The target was a glycosyltransferase from Serratia marcescens.

Target sequence: MAAVATPGHVYPMLAIARHLIAQGHQVRVMTGALFRERAEAAGANFVPFDAQVDFDYRHLEEHFPARAALPPGNAQMALALKDFFAAPIPLLDRQLRAAIAAEKTDLLMVENCFYGVLPLLQSAERPPVFGIGVTPLSYSSRDAIFYGPRIPPALLPKALTREQLVDEETRVLLDEVQQSFDTALVQAGGRALDRPFTDALIGGCERFLQLATTALEYERDLPSGVRFVGPLRSGCLP

Starting nanobody (VHH), numbered sequentially along the chain: QVQLQESGGGLVQAGGSLRLSCAASGNTFSINSMGWYRQAPGKEREFVAAITSNGRTYYADSVKGRFTISRDNAKNTVYLQMNSLKPEDTAVYYCASNIGLYWGQGTQVTVSS

Predicted complex (target, then binder):
Amino acid sequence: MAAVATPGHVYPMLAIARHLIAQGHQVRVMTGALFRERAEAAGANFVPFDAQVDFDYRHLEEHFPARAALPPGNAQMALALKDFFAAPIPLLDRQLRAAIAAEKTDLLMVENCFYGVLPLLQSAERPPVFGIGVTPLSYSSRDAIFYGPRIPPALLPKALTREQLVDEETRVLLDEVQQSFDTALVQAGGRALDRPFTDALIGGCERFLQLATTALEYERDLPSGVRFVGPLRSGCLP
Amino acid sequence: QVQLQESGGGLVQAGGSLRLSCAASGNTFSINSMGWYRQAPGKEREFVAAITSNGRTYYADSVKGRFTISRDNAKNTVYLQMNSLKPEDTAVYYCASNIGLYWGQGTQVTVSS
């Protein structure tokens, strides 16, 4: 399993890991060093992120002072996507591949923001990958991650393109984020994406398990591998 | 391990100019955001400027219009052109990568009145 080093991404993955371990599976968890004790308490083998890509989520302003200097908004989010999610891809890819090579791996599970998996998804020789949606589903058939309020596809004007739904500044920011992902993928030995980076993760997995009911998501065109499995019950945690 | 080496500091009169350089080694410079920060004696370290991998720039209000950040990805180098220097710009200037909290050793800039 692999997750971004924050409670909101790690804890749902550890709930799944605890269940799989109770069924007799061996689980390795790759995430930030801060989560070692929790992963080991779940019965998993812990694999820390390299110190170069690890961070303490409680002190983001110290790790990321340029982002902290920006007002809340699309520019701040775009900077975070470039620096927290795209830039680590080459090193996270090396760690994933090393972990897969060190022991037989029957399945890789990643949460929906672990973009370190993207180079591996482009590989023909890999274990099956399941994605776990721990945030609202972001699949861009007619939605964009950074523009406008979320509008159900049935309410969108059919003549509008994605570019017509956002202002020019927001579109430029989104294109720069995509370029950062493409550059990071090429540096990892992969190739530039032919689709938005979120679509590449969701659509690239053998299965994608969204932790929400379809009543919380818009009706839209989705890859055949996407499944809604409902929220995890927190009553299993103290 | 990333190593950052600042250069170009020194003594300059008010209204003068300096150009700081930061050479990076051992990392994926082309995909990282790079920044300049400064710390005056008895003050907290403050943000000066940042440049993303795509070349987008951000500035602290105190330096907007006077300072220009740039990068050369082929040379793994980031620059800070400082014009119209003021005595309040006197500080140790640090180059940093925003990933992994790598800091340079700093270079002293002193602006005399």

All structures and effects on binding were computed, and none was measured experimentally.

## Variant 1: I99W

When I99W was introduced into CDR3 of the starting design, which served as the first reference, predicted binding was weakened. Neither nanobody could be placed reliably on the target, so contacts could not explain why the large indole ring fared worse than isoleucine. The substitution was not retained.

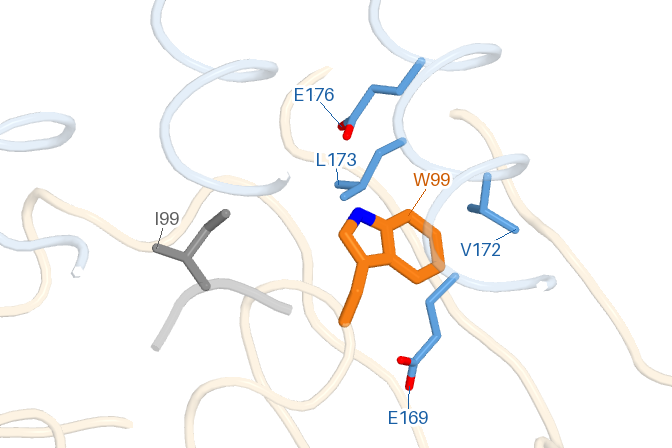
I99W near target E169, V172, L173 and E176, with the earlier binder overlaid on the variant's pose, the old side chain in gray, the new one in orange and target residues in blue. These views use one predicted model apiece and draw its polar contacts as dashes; the discussion ignores those that don't recur across predictions.

## Variant 2: N54K

In CDR2, N54K was predicted to make the nanobody hold the target less tightly than the reference did. A short, neutral amide gave way to a long, positively charged side chain. The binding orientation remained uncertain, so the loss could not be traced to any interaction, and N54 was kept.

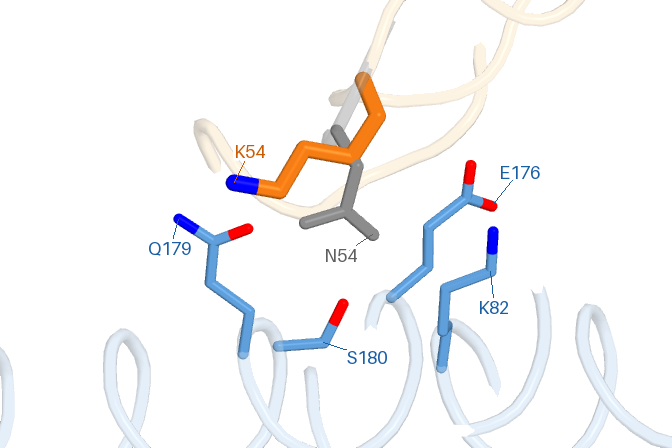
N54K with target K82, E176, Q179 and S180.

## Variant 3: I99F

With the CDR3 substitution I99F, the complex was expected to form less readily than with the reference. As with tryptophan, an aromatic ring at this position did not by itself establish a defined binding mode, and there were no dependable contacts to interpret. The starting design remained the reference.

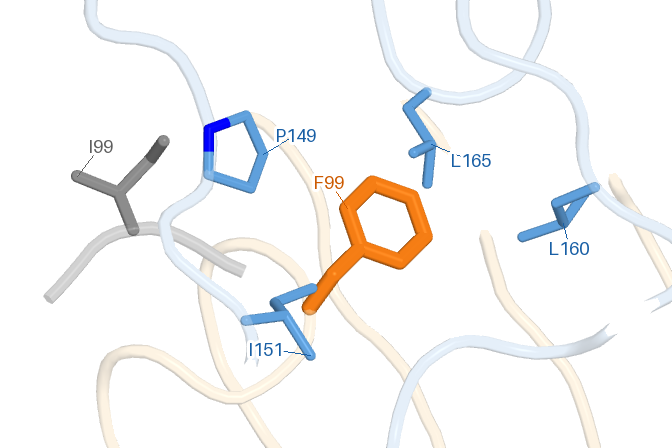
I99F near target P149, I151, L160 and L165, with the earlier binder overlaid on the variant's pose.

## Variant 4: I99V and L101R

The variant combining I99V and L101R in CDR3 outperformed the reference in predicted binding, and the nanobody now adopted a well-defined position on the target. Binder V99 only grazed target Q52, while binder R101 lay against target H63.

Arginine may have suited this polar patch better than leucine, or the smaller valine may have been easier to accommodate, but their effects were not separated. Both were carried forward in the new reference.

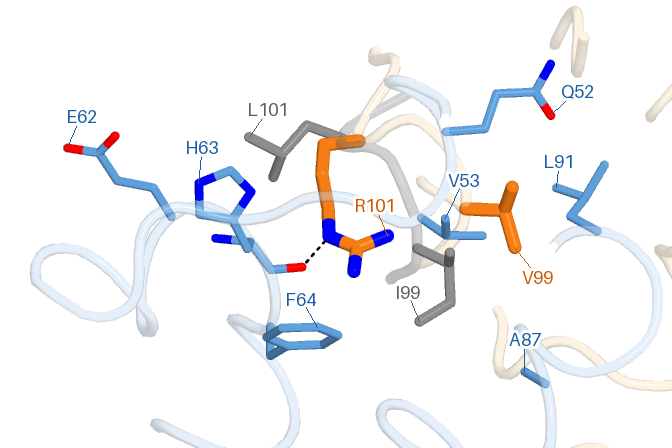
I99V and L101R with target Q52, V53, E62, H63 and F64.

## Variant 5: N32W and N54L

Together, N32W in CDR1 and N54L in CDR2 were predicted to leave the nanobody less able to bind than the reference. Binder N32 had made only marginal contact with target A87. Binder N54 had been more engaged, resting against target E176 and hydrogen bonding to its backbone and to target K82.

The variant had no reliable placement. A leucine side chain cannot form those hydrogen bonds, which offered one explanation, although the bulk of tryptophan could also have interfered. Neither substitution was kept.

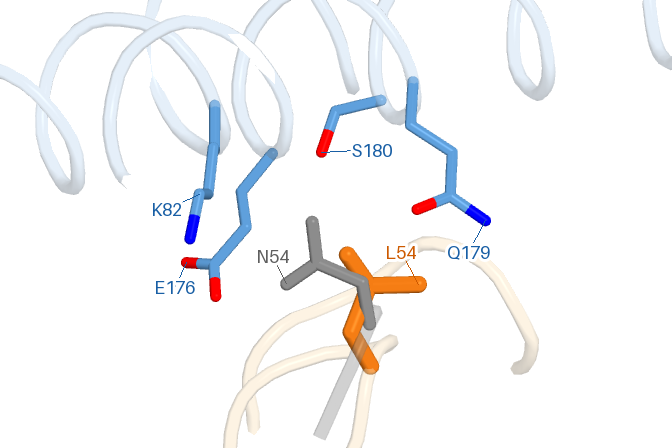
N54L with target K82, E176, Q179 and S180.

## Variant 6: S30A and R56K

The models suggested that S30A in CDR1 with R56K in CDR2 greatly weakened binding. In the reference, binder S30 brushed target Q187. Binder R56 lay along target L173 and E176 and formed a salt bridge with the latter, despite the nearby positive charge of target K82.

The variant no longer settled into a defined complex. Lysine preserves the charge but lacks arginine's reach and flat guanidinium group, so charge alone may have been insufficient here. A contribution from S30A could not be excluded, and both substitutions were dropped.

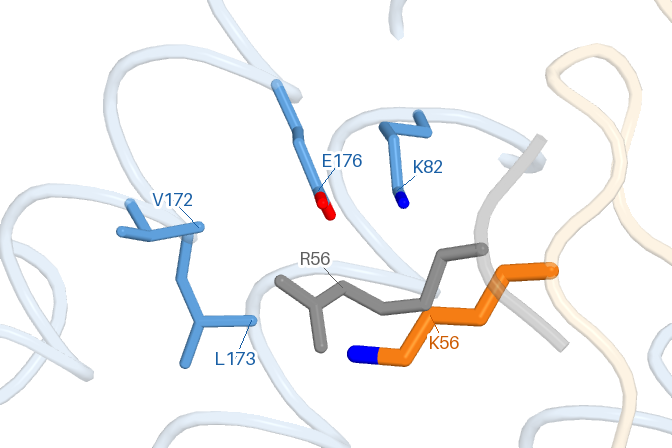
R56K with target K82, V172, L173 and E176.

## Variant 7: G100R and L101 in place of R101

When G100R and R101L were introduced into CDR3, predicted binding was essentially unchanged from the reference. Binder G100 had shared a backbone hydrogen bond with target Q52, whereas R100 bonded to the backbone of target A51 and rested against A51 and Q52. Binder L101 contacted target E62 and P65 as well as H63, the partner of R101.

Elsewhere, binder N54 lost its hydrogen bond to the backbone of target E176. Gains and losses may have offset each other, and the reference was retained.

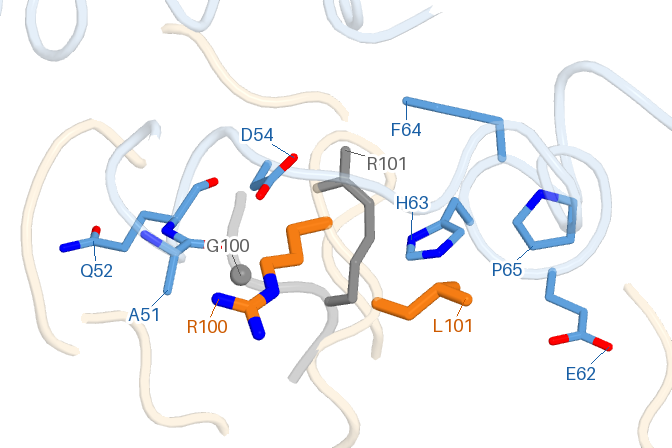
G100R and R101L with target A51, Q52, E62, H63 and P65.

## Variant 8: I31L

The CDR1 substitution I31L was predicted to make the nanobody grip the target more tightly than the reference did. Both side chains occupied the same largely nonpolar patch, formed by target A87, P90, T183, A184 and Q187. Leucine branches farther from the backbone than isoleucine and may have fitted this helical surface more comfortably.

Binder R101 also gained a hydrogen bond to the backbone of target A51. Meanwhile, binder F47 and Y58 lost contact with target A66 and L79, respectively, and binder G100 lost its backbone bond to target Q52. These mixed changes did not clearly explain the improvement. L31 was carried forward in the new reference.

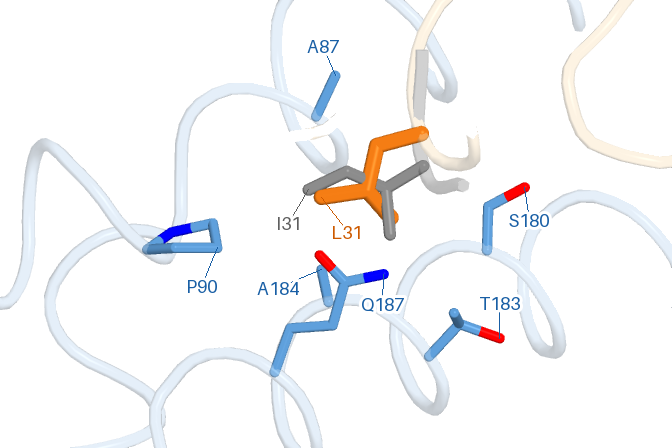
I31L with target A87, P90, T183, A184 and Q187.

## Variant 9: S30L and N98H

With S30L in CDR1 and N98H in CDR3, the complex was expected to form less readily than with the reference. Binder S30 had been hydrogen bonded to target Q187, whereas L30 found no consistent partner. Binder H98 retained a hydrogen bond to target D83 but leaned on target A66, where N98 had rested against D83 itself.

Binder N27, F47 and Y102 gained contacts with target Q187, A66 and Q52, respectively. However, the hydrogen bonds from binder S53 to target S180 and from binder N54 to target K82 disappeared. The lost polar interactions probably outweighed the additions, and neither substitution was kept.

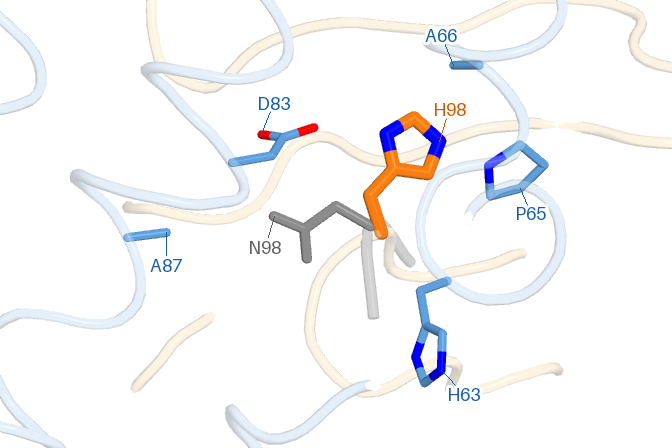
N98H with target H63, P65, A66, D83 and A87.

## Variant 10: S97G, V99W and G100R

The variant carrying S97G, V99W and G100R in CDR3 far outperformed the reference in predicted binding. Binder V99 had only skimmed target Q52 and H63. W99 nestled among target Q52, V53, F55, F64, F84 and P88, a mostly hydrophobic, aromatic-rich group well suited to an indole ring, and its backbone hydrogen bonded with target H63.

Binder G97, like the serine before it, scarcely reached target H63 and P65. Binder R100 made only glancing contacts and lacked the backbone bond that G100 had formed with target H63. Binder R101 exchanged its bond to target A51 for packing and a salt bridge with target E62, and binder N98 gained contact with target F64.

Burial of W99 was a plausible source of the gain, but no variant isolated it in this background. Because tryptophan at this position had been unfavorable in the starting design, any benefit presumably depended on other residues, such as L31, R101 or a flexible G97. All three substitutions entered the new reference.

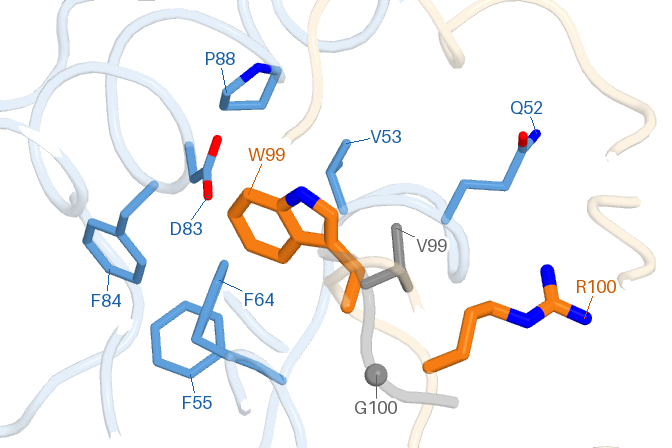
V99W and G100R with target Q52, V53, F55, F64, F84 and P88.

## Variant 11: L31M and N98R

Combining L31M in CDR1 with N98R in CDR3 was predicted to leave the nanobody much less able to bind than the reference. Binder M31 kept contact with target A87 and A184 but not with P90, T183 or Q187. Binder N98 had contacted target F64 and hydrogen bonded to D83. The longer R98 bonded to the backbones of target V53, D83, F84 and H63, and lay against V53, F64 and P88.

The whole nanobody shifted. New framework contacts appeared, but binder Y37, S53 and N54 lost their hydrogen bonds to target A66, S180 and K82, respectively. Local gains thus seemed to come at the expense of the wider interface, and both substitutions were discarded.

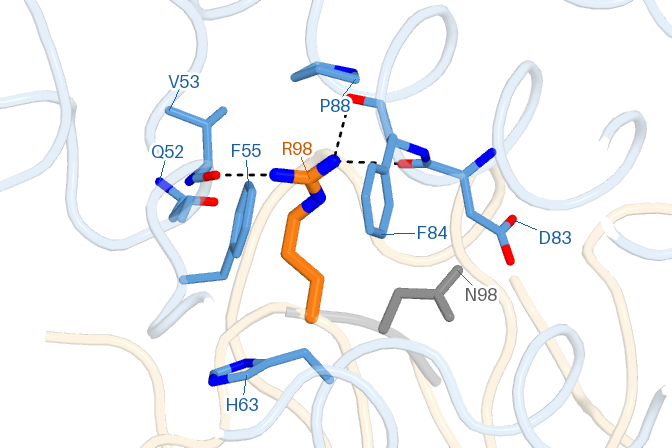
N98R with target V53, H63, D83, F84 and P88.

## Variant 12: R56L

The calculations indicated that R56L in CDR2 sharply weakened binding relative to the reference. Binder R56 had rested on target L173 and paired with target E176, and without it the nanobody's placement became uncertain. Leucine removed the potential repulsion from target K82 and could in principle have packed against L173, but it could not form the salt bridge. Alongside the variant containing R56K, this suggested that both the charge and the shape of arginine mattered. R56 was kept.

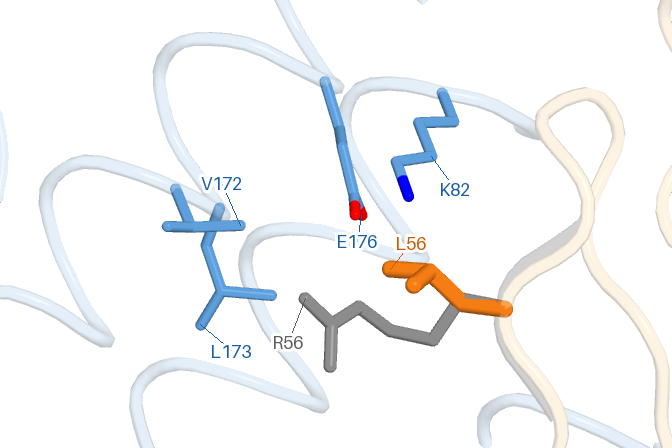
R56L with target K82, V172, L173 and E176, with the variant overlaid on the reference pose.

## Variant 13: S33F

When S33F was introduced into CDR1 of the reference, predicted binding was severely weakened. Binder S33 had hydrogen bonded to target D83 through both its backbone and its hydroxyl group, whereas the variant yielded no dependable complex. Phenylalanine removed the hydroxyl and probably crowded the carboxylate with a nonpolar ring. The substitution was not adopted.

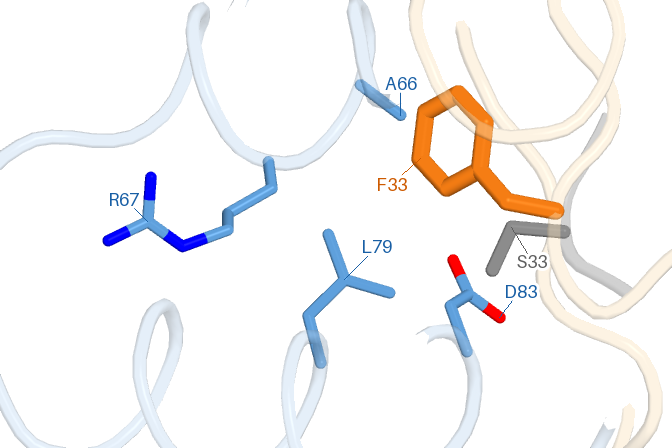
S33F with target A66, R67, L79 and D83, with the variant overlaid on the reference pose.

## Variant 14: L31E and N54Y

L31E in CDR1 and N54Y in CDR2 were together predicted to make the nanobody bind far less tightly than the reference. Binder L31 had covered the patch around target A87, P90 and A184, while binder N54 had hydrogen bonded to target K82, Q179, S180 and the E176 backbone.

The variant lacked a defined orientation. Glutamate would bring a charge onto a mostly nonpolar surface, and tyrosine was probably too large to reproduce the compact amide's bonding network. Either could have caused the loss, and the reference stood.

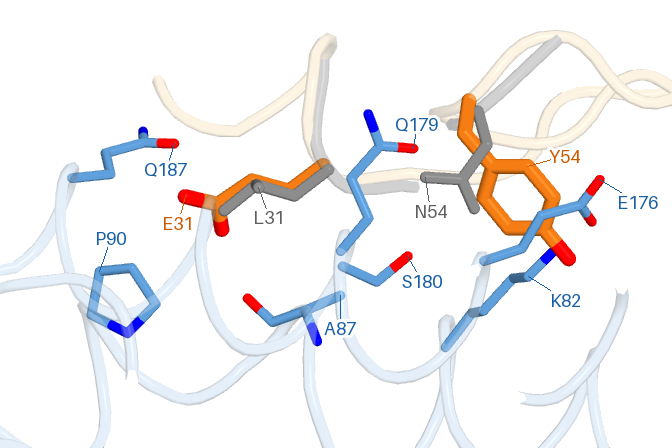
L31E and N54Y with target K82, A87, P90, E176, Q179, S180 and Q187, with the variant overlaid on the reference pose.

## Final design and interface preferences

Variant 10 was the best design overall, with a confidently modeled interface and far stronger predicted binding than the starting nanobody. It differed from the start by I31L, S97G, I99W, G100R and L101R.

Final sequence: QVQLQESGGGLVQAGGSLRLSCAASGNTFSLNSMGWYRQAPGKEREFVAAITSNGRTYYADSVKGRFTISRDNAKNTVYLQMNSLKPEDTAVYYCAGNWRRYWGQGTQVTVSS

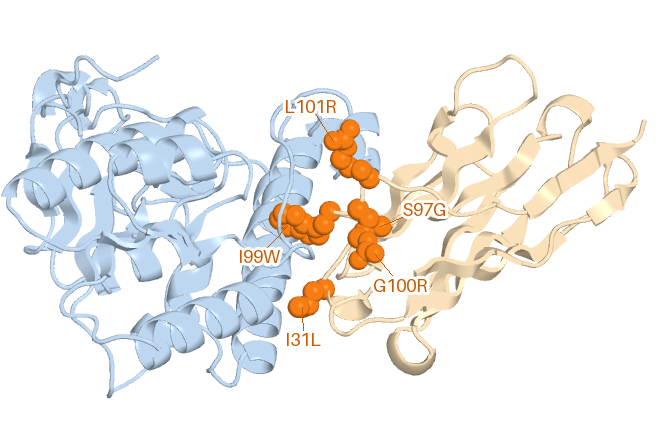
The final complex, with the target in pale blue, the binder in pale orange and side chains that differ from the start as orange spheres.

The predictions favored hydrophobic anchors supported by closely fitted polar contacts. Leucine suited binder position 31, against target A87, P90 and A184. Tryptophan at binder position 99 engaged target F55, F64 and F84, although it was favored only in a design that also carried L31, G97, R100 and R101.

Small polar side chains were preferred at binder S33 and N98, facing target D83, and at binder S53 and N54, facing the region around target K82 and S180. Binder R56 and R101 supplied salt bridges to target E176 and E62, with position 56 appearing the less tolerant. Binder T28, Y37, F47, Y58 and W103 completed the interface but were never varied.

The predictions argued against replacing binder R56 or putting a bulky ring at position 33. Less directly, since the evidence came largely from combined substitutions, they also disfavored methionine or a negative charge at position 31, larger residues at positions 54 and 98, and new contacts gained at the cost of the CDR2 hydrogen bonds.